User: How can a helical minibinder cover a long, largely oily protein surface while accommodating the polar and charged side chains scattered along it? My target is an ESAT-6-like protein from an unclassified Butyrivibrio.

Target sequence: MATKNTVNIQKMMSAATELDNIHASMTKQIKKLDETMSSIKQVWSGEAATTYLKQYDKNYTAFQNMAKAIRGASDALTENCNTYNQADSKAMDIVQKLSHRG

Starting binder: MSDEEEDKKKFKKFVEWWEKEFKKAVESFRDLSKVELFMLKGDDDEKARKDAKEFAKIMDKQMDELEKEAKKAIKALAEVVKE

A model of the two together, with the target as the first chain:
């Protein structure tokens, strides 16, 4: 039967899994942005193109950072779940020891 | 303040920051899609207009896909701090 700690772990693992999927999807879309930038560079040159591509690169970098932050959140959730799992294991060990003695 | 309460507070601040920054980045990209690329060729208005329209369509679609994923991310993060 699920406990409050077990339910919280399930919610955090579910969120971490979803964030991993989202990170993968965002990374794929961000790669498409890089491909679009390469296409623009092939057909566009000059001072206006340089200014446009600098802003594009800044925006691209921002999305890369946002995707990294999503992975960081997933990793943080996974680490918290491992801590809760360890606590549950220690509580189970204590109960088992008491049952063994008694 | 407990470690659980501090973690929830950190995740709430993270969600707020992420959503704000994501909206800024999308807006900046969509503004770029409004840039007319007539300067691409300078001498071929029809081809330049076609190329600019195609790039604008591609960038708008890319932002649509990223916004779709952002909604999922915000929902997933909100579940972590939800009671």
């Amino acid at each position: 039967m699920a406990t409050k700690n077990t339910v919280n772990i399930q919610k955090m693992m579910s969120a971490a899994t979803e964030l991993d999927n989202i990170h993968a999807s965002m990374t794929k879309q961000i790669k498409k942005l890089d491909e679009t930038m390469s296409s623009i560079k092939q057909v566009w040159s000059g001072e206006a193109a340089t200014t446009y591509l600098k802003q594009y690169d800044k925006n691209y970098t921002a999305f890369q950072n946002m995707a990294k932050a999503i992975r960081g959140a997933s990793d943080a959730l996974t680490e918290n779940c491992n801590t809760y799992n360890q606590a549950d294991s220690k509580a189970m060990d204590i109960v088992q020891k008491l049952s063994h003695r008694g | 303040m407990s470690d659980e309460e501090e973690d929830k507070k950190k995740f709430k601040k993270f969600v707020e920051w992420w959503e704000k920054e994501f909206k800024k980045a999308v807006e900046s990209f969509r503004d770029l899609s409004k840039v007319e690329l007539f300067m691409l060729k300078g001498d071929d208005d029809e081809k330049a207009r076609k190329d600019a329209k195609e790039f604008a369509k591609i960038m708008d679609k890319q932002m649509d896909e990223l916004e779709k994923e952002a909604k999922k991310a915000i929902k997933a993060l909100a579940e972590v701090v939800k009671e």

Model: The starting binder lays two helices along the mostly helical site. Each step mutates the incumbent, meaning the best design so far, and is compared with it. All structures, gains, losses and ties here are computed rather than measured.

User: What happens with p.Phe11Lys and p.Leu77Val?

Model: Binder Phe11, in the first helix, rests on target Leu77, while the binder's own Leu77, in the second, meets target Leu19. The predicted effect is negative. Val77 still reaches Leu19, but Lys11 has no stable partner. Losing aromatic packing is a plausible cause, though the mutations are not separated.

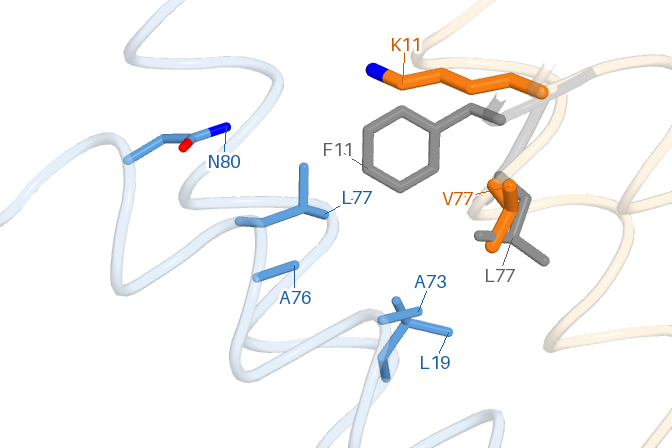
The p.Phe11Lys and p.Leu77Val sites, with old side chains in gray, new ones in orange and target residues, including Leu19 and Leu77, in blue. Only one of the repeated predictions is pictured each time, with dashes for its possible hydrogen bonds; the discussion ignores those that don't recur across predictions.

User: And p.Leu37Ile with p.Gln62Ser?

Model: Binder Leu37 has no lasting contact; Gln62 touches target Leu33 and hydrogen-bonds to Thr36 and the Lys32 backbone. Predicted affinity is about the same, so the incumbent stays. Ile37 reaches target Trp44 and Ser62 bonds to target Gln29, perhaps making up for what is lost.

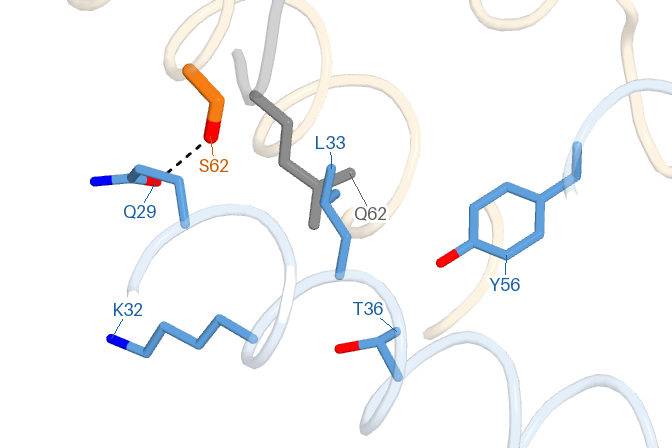
The p.Gln62Ser site with target Gln29, Lys32, Leu33 and Thr36.

User: What about p.Leu40Arg and p.Leu77Ala?

Model: Binder Leu40 grazes target Trp44, and binder Leu77 sits against target Leu19. This variant is a poorer predicted binder. Neither new residue holds a contact, although some appear elsewhere. Alanine is probably too short to cover Leu19, but the arginine may share the blame.

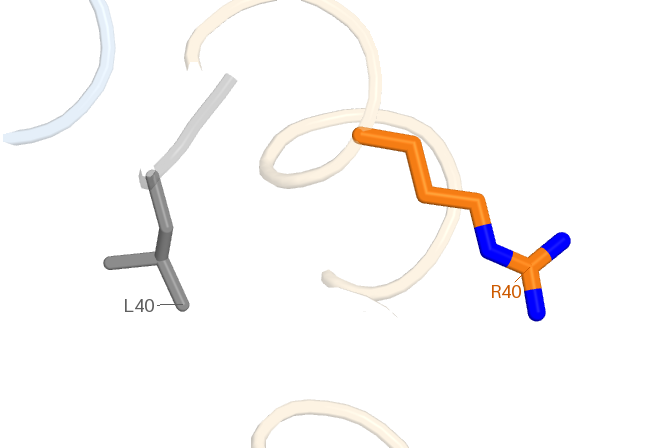
The p.Leu40Arg site, with the old binder overlaid on the new pose and no target residue near enough to draw.

User: What does p.Trp18Tyr do?

Model: Trp18, in the binder's first helix, lies against target Met26, Met66 and Ile70 and hydrogen-bonds to the Met66 backbone. The predicted effect is neutral, and tryptophan stays. Tyrosine loses Met26 and the bond but covers target Met66, Ala69 and Ile70, suggesting that a broad ring matters more than that bond.

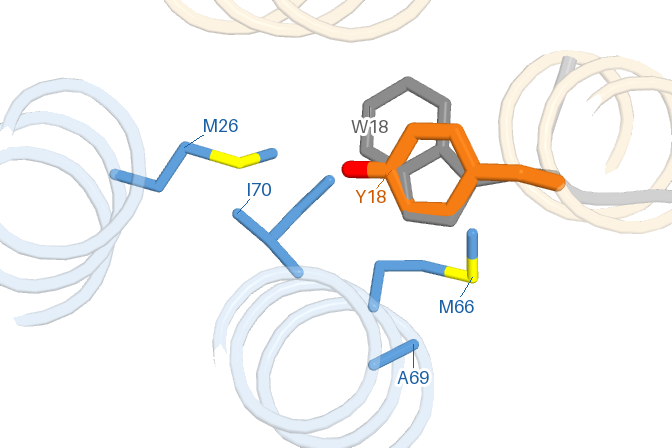
The p.Trp18Tyr site among target Met26, Met66, Ala69 and Ile70.

User: How do p.Asp3Lys and p.Lys72Arg fare?

Model: Binder Asp3 has no regular partner, and Lys72, in the second helix, leans on target Ile22. The pair brings a predicted gain and enters the incumbent. Arg72 keeps Ile22 and adds a salt bridge to target Glu18, while Lys3 stays unengaged. The bridge or the shift in overall charge could help; this step cannot distinguish them.

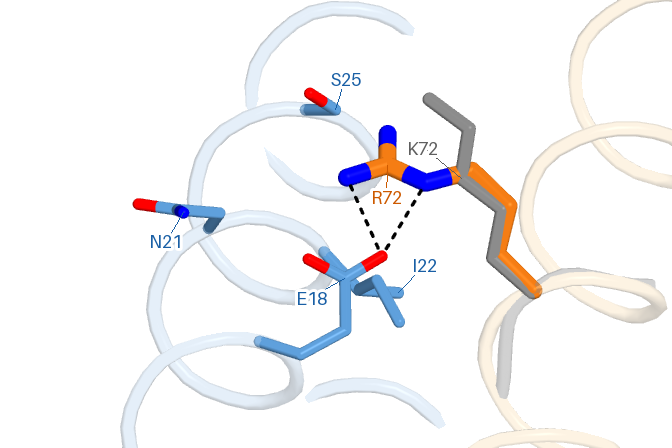
The p.Lys72Arg site with target Glu18 and Ile22.

User: What follows from p.Phe14Ser?

Model: Phe14, in the binder's first helix, covers target Ala69, Ala73 and Val95. Predicted affinity is lower. Serine keeps none of these contacts, probably because the small alanines leave a space that takes a large nonpolar side chain to fill.

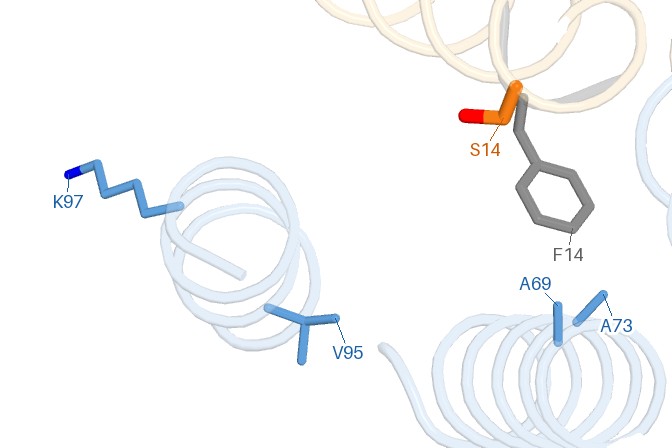
The p.Phe14Ser site with target Ala69, Ala73 and Val95.

User: And p.Phe55Tyr together with p.Val80Ser?

Model: On the binder's second helix, Phe55 meets target Ser39, Ile40, Val43 and Trp44, and Val80 meets target Leu77. The pair is predicted to impair binding. Tyr55 retains only Ser39 and Ile40, while Ser80 still touches Leu77. Each brings a hydroxyl to a greasy patch, where shedding its water may be costly.

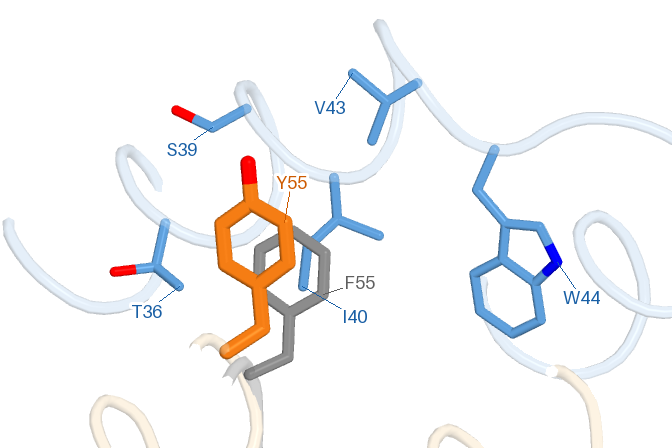
The p.Phe55Tyr site with target Ser39, Ile40, Val43 and Trp44.

User: What about p.Lys13Val and p.Phe14Ala?

Model: Binder Lys13 has no persistent contact, whereas Phe14 spans target Ala69, Ala73 and Val95. The result is a predicted loss. Neither replacement engages the target. Together with the serine result, this suggests that position 14 needs bulk, and that being nonpolar is not enough.

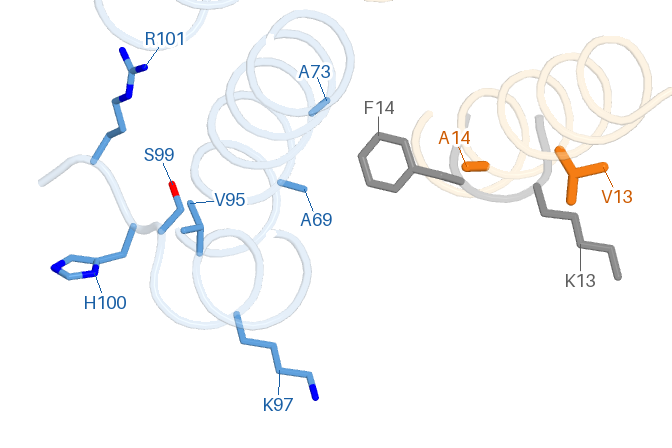
The p.Lys13Val and p.Phe14Ala sites with nearby target residues, including Ala69, Ala73 and Val95.

User: How does p.Glu69Asn compare?

Model: Glu69, in the binder's second helix, lies along target Ser25 and Met26. The predicted effect is negative. Asn69 keeps Met26 and hydrogen-bonds to target Gln29 but leaves Ser25. The new bond apparently does not repay the lost reach or charge.

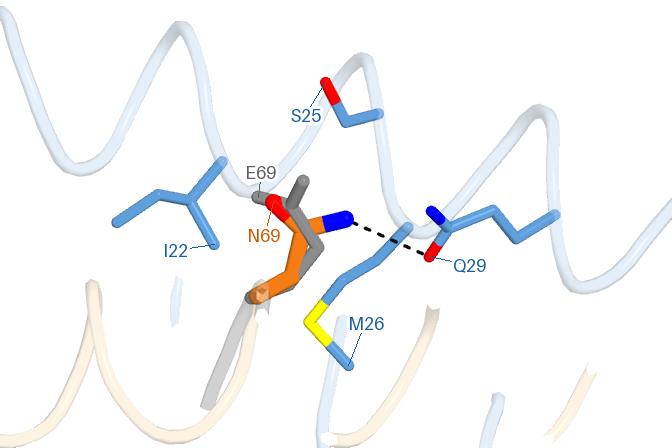
The p.Glu69Asn site with target Ser25, Met26 and Gln29.

User: What happens with p.Met63Tyr?

Model: Binder Met63, midway along the second helix, touches target Leu33 and Phe63. Predicted affinity is far lower. Tyrosine has the same partners, but binder Ser28 loses its bond to target Asn59, and binder Phe55 shifts off target Ser39 and Val43. A rigid ring may distort a fit that flexible methionine allows.

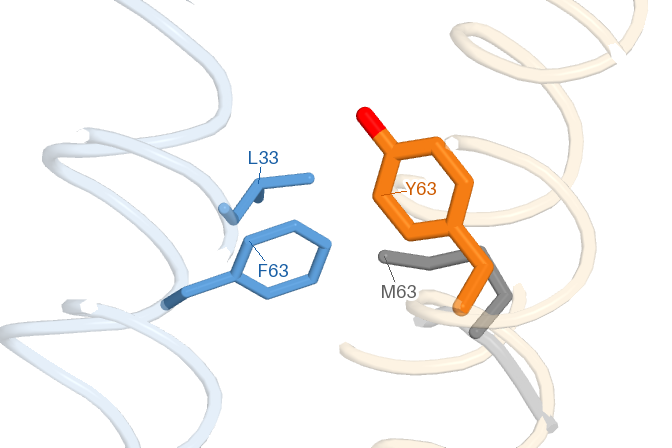
The p.Met63Tyr site with target Leu33 and Phe63.

User: And p.Phe11Leu with p.Trp18Val?

Model: Binder Phe11 contacts target Leu77, and Trp18 covers target Met26, Met66 and Ile70. The predicted loss is large. Neither smaller residue stays in touch with the target, so hydrophobic character without reach seems insufficient, though each mutation's share is unknown.

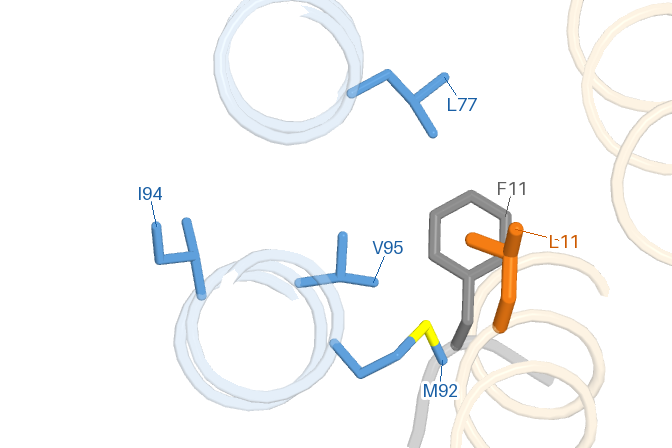
The p.Phe11Leu site with target Leu77, Met92, Ile94 and Val95.

User: What comes of p.Glu69Asp and p.Ala76Gly?

Model: Binder Glu69 meets target Ser25 and Met26, and binder Ala76 nestles against target Glu18 and Leu19. This is a much poorer predicted binder. Asp69 touches target Ile22 and bonds to Ser25 but leaves Met26; Gly76 only brushes target Ala15. Lost packing and glycine's tendency to loosen helices could both contribute.

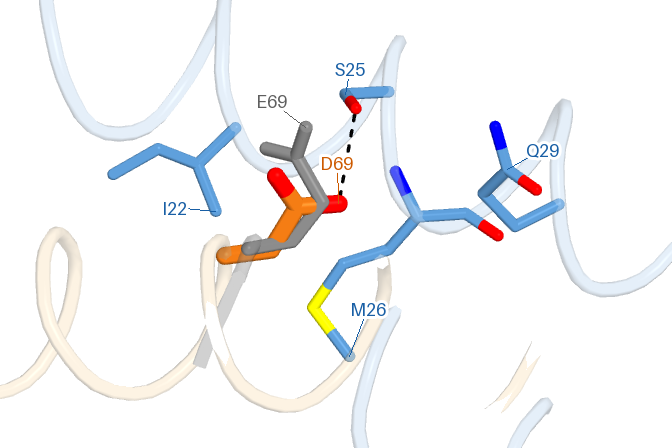
The p.Glu69Asp site with target Ile22, Ser25 and Met26.

User: What about p.Glu69Gln and p.Glu79Lys?

Model: Binder Glu69 again starts on target Ser25 and Met26, while Glu79 skims target Lys11. Predicted affinity is lower. Gln69 keeps both partners and Lys79 has none, so contacts explain little. Removing negative charge may matter, or Lys79 may be repelled by Lys11.

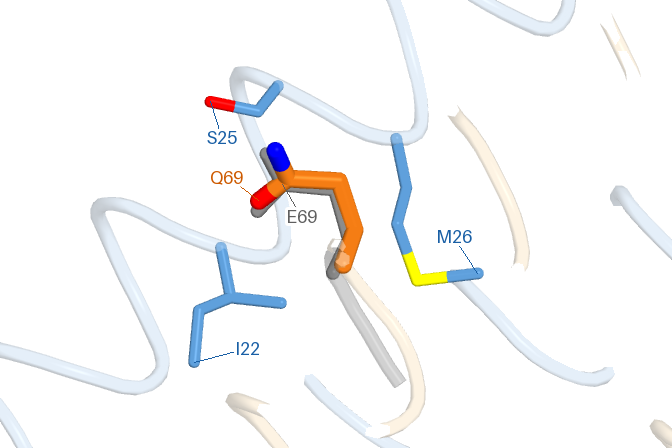
The p.Glu69Gln site with target Ile22, Ser25 and Met26.

User: How do p.Asp7Ile and p.Ala52Ile fare?

Model: Asp7, in the binder's first helix, has no settled contact; Ala52, in the second, touches target Trp44. The pair is predicted to improve binding, and both join the incumbent. Ile7 reaches target Asn80, and Ile52 covers target Ile40 as well as Trp44. Extra buried surface toward either end of the interface could account for it.

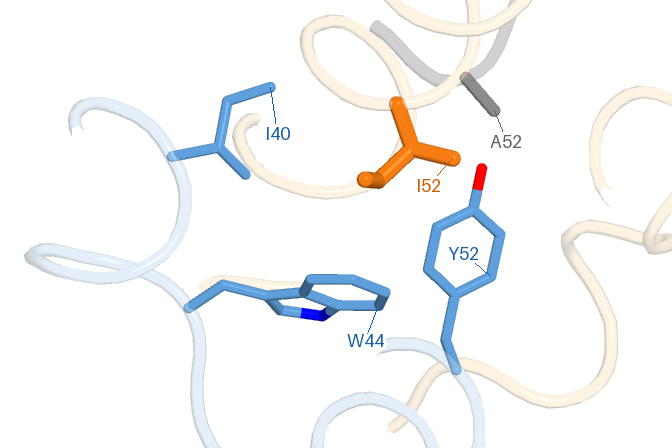
The p.Ala52Ile site with target Ile40, Trp44 and Tyr52.

User: And p.Ala25Ser with p.Lys41Gln?

Model: In the binder's first helix, Ala25 touches target Phe63 and Lys41 is unengaged. Predicted binding hardly changes, so neither mutation is kept. Ser25 meets target Met66 instead, and Gln41 grazes target Ala48. Reduced packing on Phe63 may be balanced by new contacts elsewhere with target Tyr52.

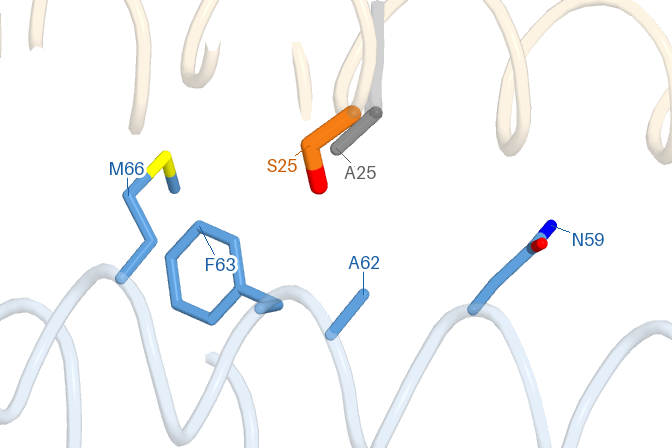
The p.Ala25Ser site with target Phe63 and Met66.

User: What do p.Glu21Gln and p.Leu40Ile do?

Model: Binder Glu21 rests on target Met66, and Leu40 has no firm contact in this incumbent. The outcome is a predicted loss. Gln21 keeps Met66 and Ile40 gains target Trp44, but binder Trp17 leaves target Ala69 and binder Gln62 loses a bond to target Gln29. The cost may therefore be indirect.

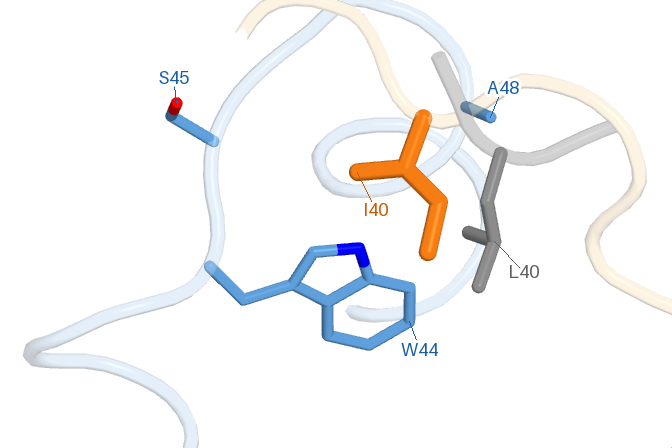
The p.Leu40Ile site with target Trp44, Ser45 and Ala48.

User: What about p.Trp18Ile and p.Ala73Met?

Model: Binder Trp18 spans target Met26, Met66 and Ile70, and binder Ala73 faces target Ile22. The predicted effect is strongly negative. Ile18 retains only Met66, without the backbone bond, while Met73 reaches target Leu19, Ile22 and Ile70. Methionine seemingly cannot make up for the missing ring, and may itself crowd the interface.

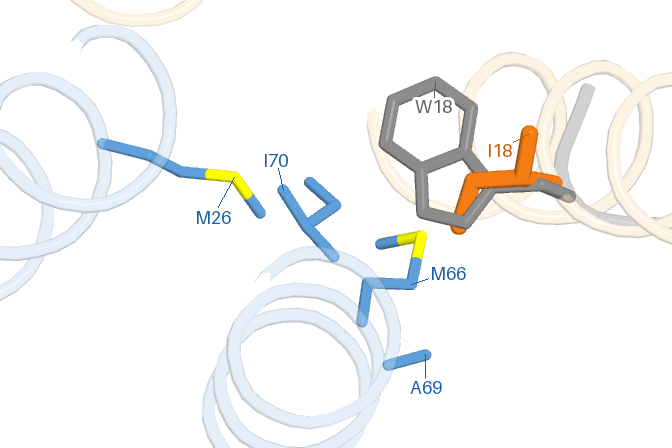
The p.Trp18Ile site with target Met26, Met66 and Ile70.

User: What happens with p.Phe29Gln?

Model: Phe29, in the binder's first helix, sits among target Leu33, Tyr56, Asn59, Tyr60 and Phe63. The variant is a better predicted binder and becomes the incumbent. Its Gln29 hydrogen-bonds to target Tyr52 and Asn59, and neighboring Ser28 gains bonds to target Gln55 and Asn59. An amide probably satisfies these polar groups as a phenyl ring cannot, outweighing the lost packing.

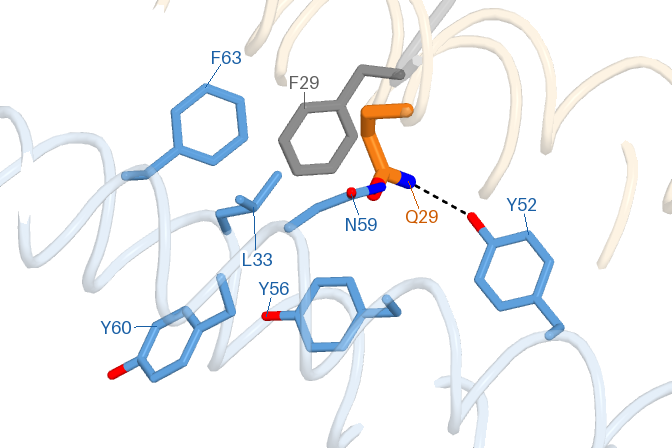
The p.Phe29Gln site with target Tyr52, Tyr56, Asn59 and Phe63.

User: And p.Arg72Lys?

Model: Binder Arg72 pairs with target Glu18 and leans on Ile22. Predicted affinity is essentially unchanged, and arginine stays. Lysine keeps Ile22 without the salt bridge, so the bridge seems dispensable here, and the earlier gain cannot simply be credited to it.

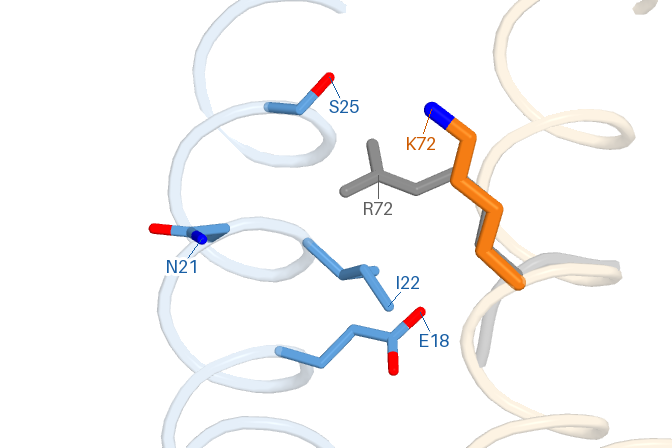
The p.Arg72Lys site with target Glu18 and Ile22.

User: Which design is best overall?

Model: It carries p.Asp3Lys, p.Asp7Ile, p.Phe29Gln, p.Ala52Ile and p.Lys72Arg. It is a far better predicted binder than the start, with a confidently modelled interface.

Final binder: MSKEEEIKKKFKKFVEWWEKEFKKAVESQRDLSKVELFMLKGDDDEKARKDIKEFAKIMDKQMDELEKEAKRAIKALAEVVKE

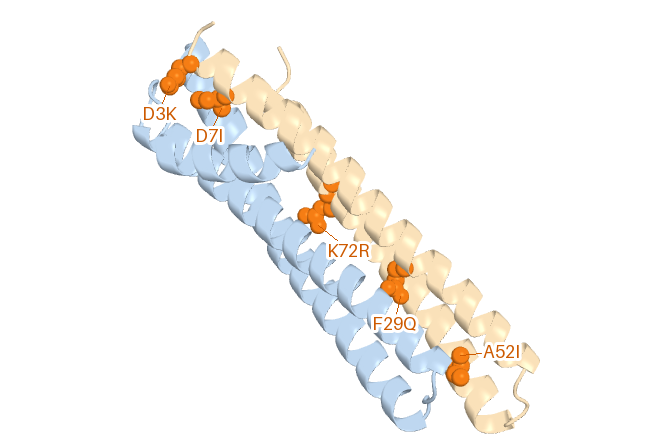
The final complex, with the target pale blue, the binder pale orange and side chains that differ from the start as orange spheres.

User: What does this target want from a binder?

Model: The predictions favor extended nonpolar packing with a polar patch. On the binder's first helix, that means large rings: Phe14 over target Ala69 and Ala73, tryptophan or tyrosine at 18 against target Met66 and Ile70, and probably Phe11 on target Leu77. Binder Ser28 and Gln29 supply hydrogen bonds around target Tyr52, Gln55 and Asn59.

On the second helix, they favor flexible Met63 and Glu69, with either arginine or lysine at 72. Support for binder Phe55, Ala76, Leu77 and Val80, and for isoleucines at 7 and 52, comes only from paired mutations.

They disfavor small residues at binder position 14, tyrosine at 63 and asparagine at 69. Less directly, they argue against nonaromatic residues at 11 and 18, glycine at 76 and hydroxyls at 55 and 80. Side chains that match the local shape and polarity appear to serve better than those that merely touch more of the target.